Designing a minibinder for the Rho-GAP domain of gacZ

How can a small helical protein cover a surface that is partly oily and partly charged? This site on the Rho-GAP domain of gacZ, a Rho GTPase-activating protein from Dictyostelium discoideum, poses that problem by placing isoleucines beside acidic, basic and polar side chains. Burying nonpolar surface is generally favorable, while burying a polar group without a partner is costly. All structures and binding effects here are model predictions and should not be taken as experimental results.

Target sequence: IPLEEAVKKSATLHPLIPDVIYKSIEYIREKGIQEEGIFRLSGSANAITLLKNEFDRGVNVDLYQQLDQHVVSGILKLYLRQIPETLFTQDFGEELEELRVGGNSSDAISKRIAGSIILLQRLPESNRCILHYLCNLLNAISFEPSTKMGTVNLAIVFAPTLGVSVEVMTCLISYYDEIFGIQTYNYNS

Starting binder, with 66 residues in three helices: SEEEKEAANQKLAQVIVENPDVFELYRISVRLEKEAKVQGNQGALKQAEEYRKQFKKKLDEKIAEQ

Predicted starting complex, target first:
Amino acid sequence: IPLEEAVKKSATLHPLIPDVIYKSIEYIREKGIQEEGIFRLSGSANAITLLKNEFDRGVNVDLYQQLDQHVVSGILKLYLRQIPETLFTQDFGEELEELRVGGNSSDAISKRIAGSIILLQRLPESNRCILHYLCNLLNAISFEPSTKMGTVNLAIVFAPTLGVSVEVMTCLISYYDEIFGIQTYNYNS
Amino acid sequence: SEEEKEAANQKLAQVIVENPDVFELYRISVRLEKEAKVQGNQGALKQAEEYRKQFKKKLDEKIAEQ
């Protein structure tokens, strides 16, 4: 279902984030932050499907009964891939392409960071909030050596999941603090 | 208000795009702050705060020019 509808129907723990996303991220933060291959490896397809169906039916799912962290990461990726419009929406294809180009030069990176900030401000509030919450987790995972999931490895997984380039996804994860910390109220303090 | 937040965000966006040297002060402040906190380095933390103050000052100057 569309993200806006999912928020209205299932955002009981964070007002802007559907419970399936919120619970999955919190589970991974607590139980999967040191799990080797998190987000790259797959859990049981049957277990993923069963739990997703429970979320879809409005069941209050207790993910802490799930012992396999890769089932939970699988549900999160599946849900993000299945929303009808990606978190970046359909409106910003040209902007996203402009952010992709230029490789890893200092100038290209600077423009990519600044442009990401601008694009995020133009997204619907729930989309921006979910990206913020997700990228906070992905950034934290990238600093955990035991996962063997550095920024680029995570970006390779999430770029197709979110419909963006690896370059843009890498930037969001690598420069999380710069991009998500530059809200109007932060620079006034 | 939401209108005031959006207007402030649009002004910020224009300045950082048009003034990469001003934006660099912000990026330095953020990176240095994170590293200083990990290392417990109070001198570097104070330096990061100085970069943030410089950014805020130049940002305000650029916004006022508009």

Mutations always refer to the binder. Each variant is compared with the parent sequence, the best design up to that point.

Q: What does V30D, in helix 2, do to the starting design?

A: Predicted binding is much weaker, and the mutation is dropped. V30 rests against target D177 and E178, whereas the aspartate variant cannot be placed reliably on the target. A carboxylate beside these acidic residues probably repels them.

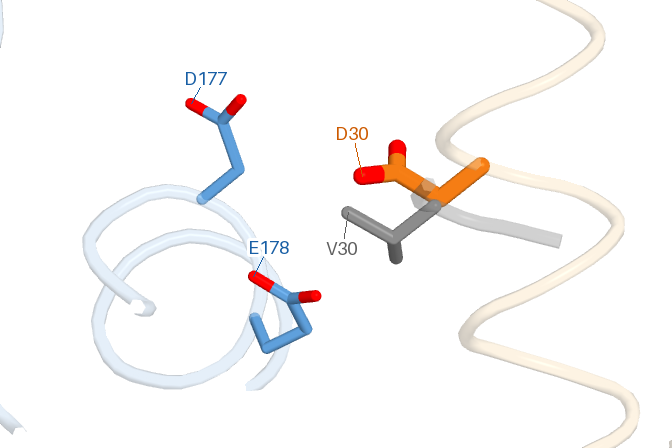
V30D with target D177 and E178; in close-ups the old side chain is gray, the new one orange and target residues blue. Throughout, dashed lines are the polar contacts of just the one model drawn; the text goes by what most predictions agree on, which may be fewer bonds.

Q: How does L59E, in helix 3, compare with the parent sequence?

A: It ranks higher and becomes the parent sequence. L59 has no lasting contact with the target, but E59 hydrogen-bonds to target N186. The binder also shifts: its A13 moves from target I118 to I182, and its V17 gains target A114 and I117. The benefit may come from the new bond, the repacking of helix 1, or both.

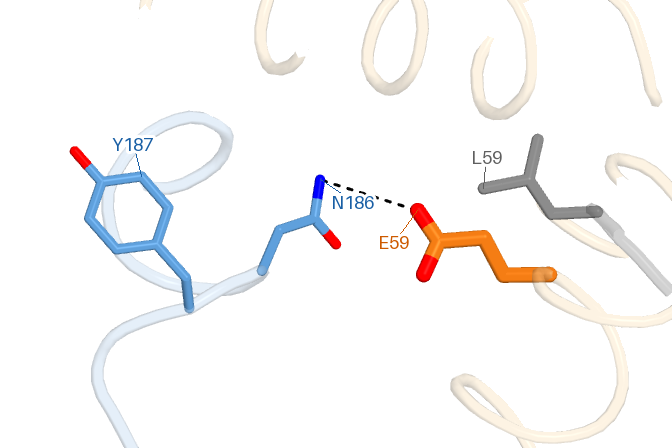
L59E with target N186 and Y187.

Q: What follows from E6D/S29N/F55I/K56E, spread over all three helices?

A: The variant underperforms badly in silico and is discarded. D6 gains a salt bridge to target R128, and I55 still meets target Y185. However, N29 loses the hydrogen bond that S29 makes to that tyrosine, and binder E33 loses its own. E56 gives up only a marginal contact. A looser hold on target Y185 may contribute, but no single mutation can be blamed.

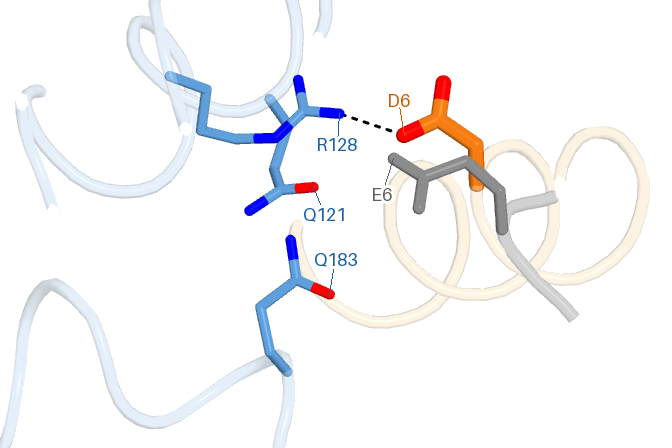
E6D with target Q121, R128 and Q183.

Q: And E6V/L12S/R27Y/K56Y?

A: The modelled interaction gets far weaker, so the parent sequence stays. In the parent, R27 lies against target I113 and pairs with target E178, L12 touches target N186, and E6 and K56 only graze the surface. Losing the arginine's charge or the leucine's bulk could matter, but the variant has no trustworthy bound structure to inspect.

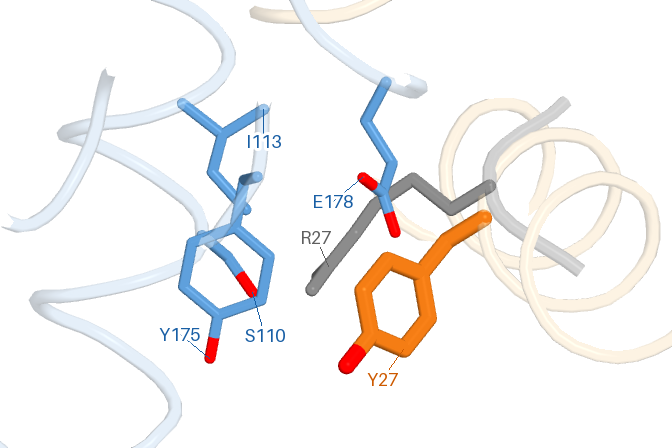
R27Y with target S110, I113, Y175 and E178.

Q: What happens with E4A/Q10D/S29T/E59L, which restores leucine at position 59?

A: Predicted binding is stronger, and all four mutations carry forward. Where Q10 only brushes target Q121, D10 settles against it with a backbone hydrogen bond, and binder Q14 bonds to it too. L59 trades the glutamate's bond to target N186 for contact with target Y187, which binder L12 and D60 also engage. T29 loses the bond to target Y185, and position 4 stays off the interface. The gains around target Q121 and Y187 plausibly outweigh the losses, though the credit belongs to the set.

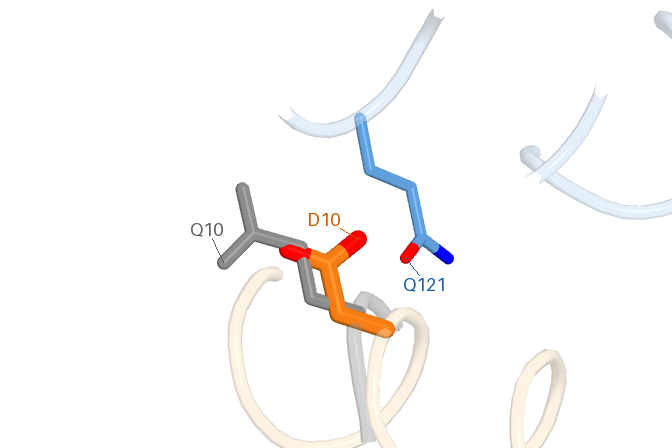
Q10D with target Q121.

Q: How does Y26H/R27V/V30N/F55V, mostly in helix 2, fare?

A: The set is predicted to be neutral and is not adopted. Y26 hydrogen-bonds to the backbone of target E178 and I182; H26 keeps the E178 bond and adds one to target Y185. V27 touches target E178 without the arginine's salt bridge, and V55 retains target Y185. N30 sits against target D177 and E178 as valine does. Since asparagine resembles aspartate in shape, this suggests that charge is the trouble with V30D.

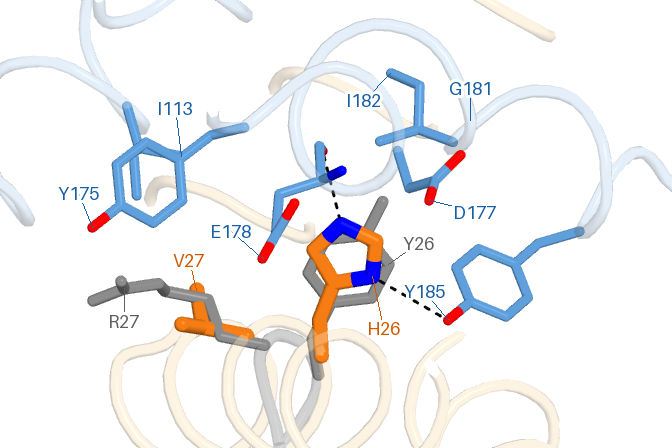
Y26H/R27V with target I113, Y175, D177, E178, G181, I182 and Y185.

Q: What is the effect of F23I/Y26F/K34H/L59M, in helices 2 and 3?

A: It ranks much lower and is set aside. I23 keeps the contacts of F23 with target I113 and A114. F26 still lies on target E178 and I182 but has no hydroxyl to bond to their backbone. H34 touches target F143, losing the lysine's salt bridge to target D177 and hydrogen bond to target N139, while M59 scarcely reaches target Y187. The lost polar links are plausible causes, though none is isolated.

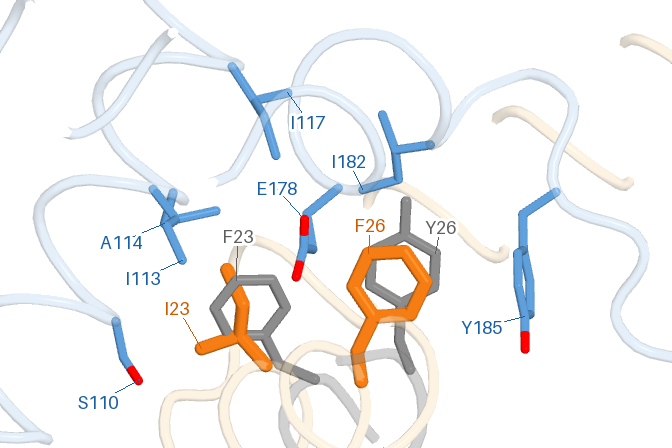
Y26F/F23I with target S110, I113, A114, I117, E178, I182 and Y185.

Q: What about Y26V alone?

A: This mutation is predicted to be strongly deleterious and is rejected. No dependable binding geometry emerges. Valine has neither the ring that covers target E178 and I182 nor a donor for their backbone carbonyls. Because the histidine variant holds its rank, the position seems to need a ring, a donor, or both.

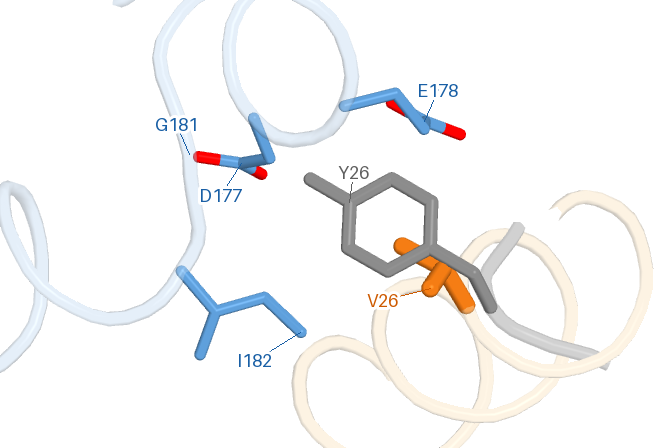
Y26V with target D177, E178, G181 and I182.

Q: Do the conservative mutations Y26F/K56R/D60E/I63L change anything?

A: The modelled interaction gets weaker, and the parent sequence stands. F26 again preserves the ring contacts without the hydrogen bonds. E60 and L63 lose the hold that D60 and I63 have on target Y187, and binder L59 slips off it too. R56 stays marginal, like the lysine. Either the missing hydroxyl or the release of target Y187 could account for the drop.

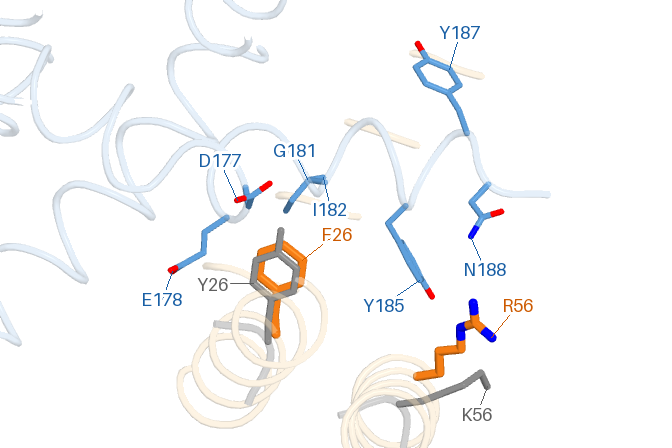
Y26F/K56R with target D177, E178, G181, I182, Y185, Y187 and N188.

Q: What does the charge reversal E6K do in helix 1?

A: It outperforms the parent sequence in silico and replaces it. E6 forms a salt bridge with target R128. K6 instead lies against that arginine, despite their like charges, and hydrogen-bonds to the backbone of target Q121. Elsewhere, binder R31 gains a salt bridge to target E178. These gains may outweigh the repulsion, which surrounding water could soften.

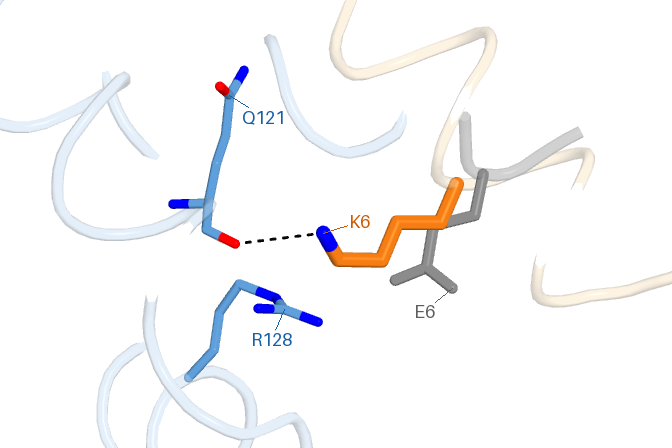
E6K with target Q121 and R128.

Q: Does L12K, further along helix 1, alter the ranking?

A: The ranking is essentially unchanged, and leucine stays. L12 nestles against target Y185 and Y187, which K12 only skims, and binder R27 loses its salt bridge to target E178. New contacts from binder N9 and D10 to target Q183 may compensate.

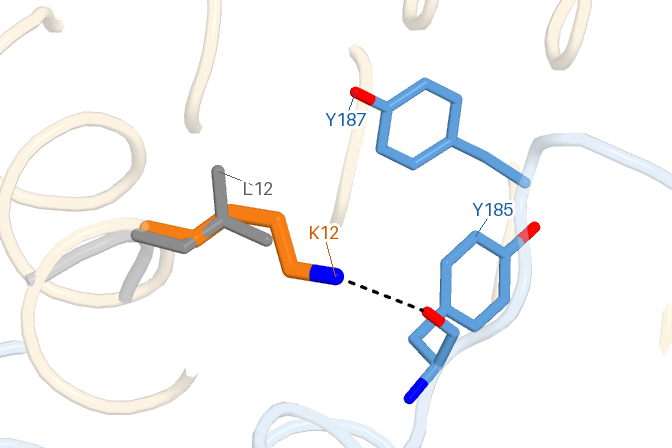
L12K with target Y185 and Y187.

Q: What comes of F55M, in helix 3?

A: Predicted binding is weaker, so phenylalanine remains. F55 leans on target Y185, while M55 makes no lasting target contact. The binder shifts, and its K6 and D10 lose their hydrogen bonds to target Q121. A change in helix 3 can thus alter the modelled contacts of helix 1.

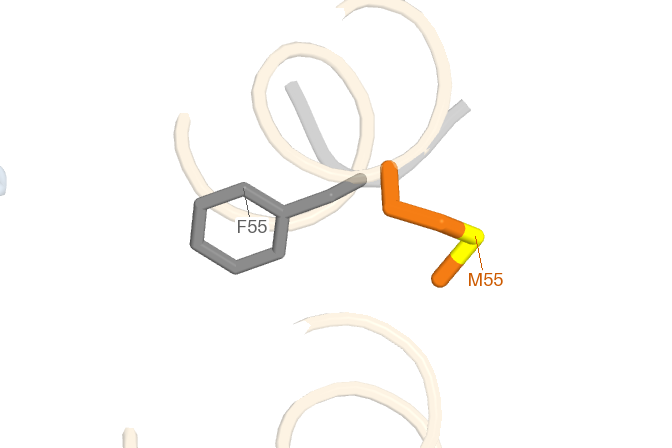
F55M, with the old binder overlaid on the new pose and no target residue near enough to draw.

Q: And F55L at the same position?

A: Leucine is predicted to be neutral and is not carried forward. It also loses target Y185, and the binder shifts with the same loss of bonds to target Q121. The contacts do not explain why leucine and methionine rank differently, but an aromatic ring appears dispensable here.

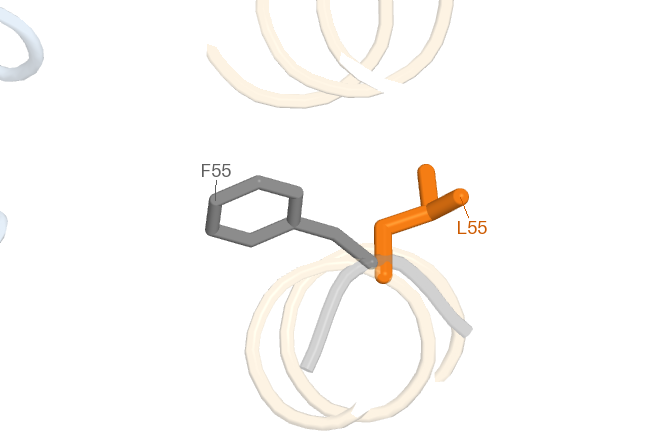
F55L, with the old binder overlaid on the new pose and no target residue near enough to draw.

Q: Where does D10L/L12A/F23L/K34P, in helices 1 and 2, rank?

A: Far lower, and it is discarded. L10 touches target Q121 and R122 but loses the hydrogen bond of D10. A12 no longer reaches target Y185 and Y187, L23 leaves target I113 and A114, and P34 gives up target F143 and the salt bridge to target D177. Proline may also distort helix 2. The binder shifts, and the cost cannot be divided among the mutations.

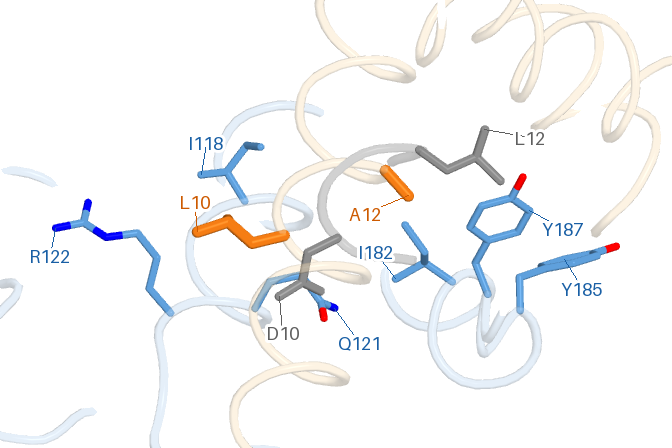
D10L/L12A with target I118, Q121, R122, I182, Y185 and Y187.

Q: What happens when R31Y places an aromatic ring in helix 2?

A: The modelled interaction gets much weaker, and arginine is retained. R31 lies against target Y175 and pairs with target E178, whereas Y31 meets target F143. The binder moves, and its K6 and D10 lose their bonds to target Q121. A neutral ring seems a poor substitute for a long, positive side chain beside this acidic patch.

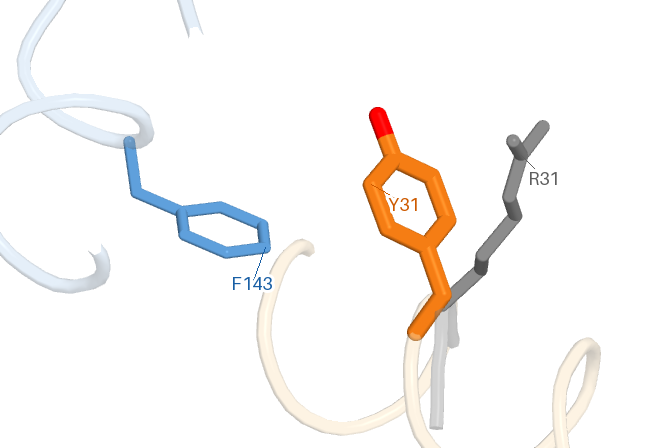
R31Y with target F143, the old binder overlaid on the new pose.

Q: How does the smaller side chain of L59V perform?

A: It ranks about level, leaving the parent sequence in place. V59 loses the leucine's contact with target Y187, while binder N9 gains target I182 and binder D10 bonds to target Q121 in a different way. That leucine contact therefore appears to be optional.

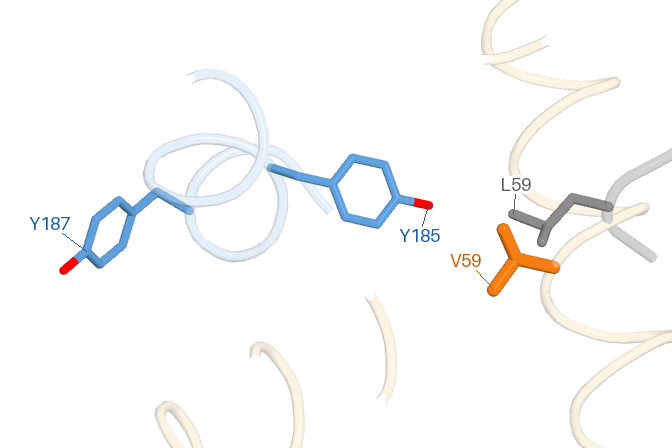
L59V with target Y185 and Y187.

The best design overall is the E6K variant, which carries E4A/E6K/Q10D/S29T relative to the start. It ranks far higher than the starting design, and its interface is predicted with confidence.

Final sequence: SEEAKKAANDKLAQVIVENPDVFELYRITVRLEKEAKVQGNQGALKQAEEYRKQFKKKLDEKIAEQ

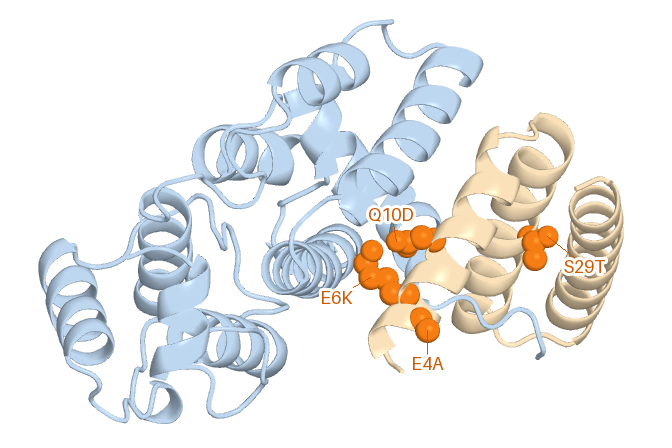
The whole final complex, with the target in pale blue, the binder in pale orange and side chains that differ from the start as orange spheres.

What, then, does this target want from a binder? The predictions point most clearly to helix 2. They favor a ring with a hydrogen-bond donor at binder position 26, facing the backbone of target E178 and I182, a small uncharged residue at 30, and arginine at 31 to pair with target E178. Binder K34 pairs with target D177, though it is never mutated alone, and the salt bridge of binder R27 seems less essential.

Binder A13, I16, V17 and F23 supply nonpolar cover for target I113, A114, I117, I118 and I182. Around target Q121, the predictions favor lysine over glutamate at binder position 6, supported by polar residues at 10 and 14. Binder L12, F55, L59, D60 and I63 hold target Y185 and Y187, with some room for substitution at 12, 55 and 59.

The predictions argue against a negative charge at binder position 30, valine at 26, tyrosine at 31 and methionine at 55, and, less directly, against removing the hydroxyl of binder Y26.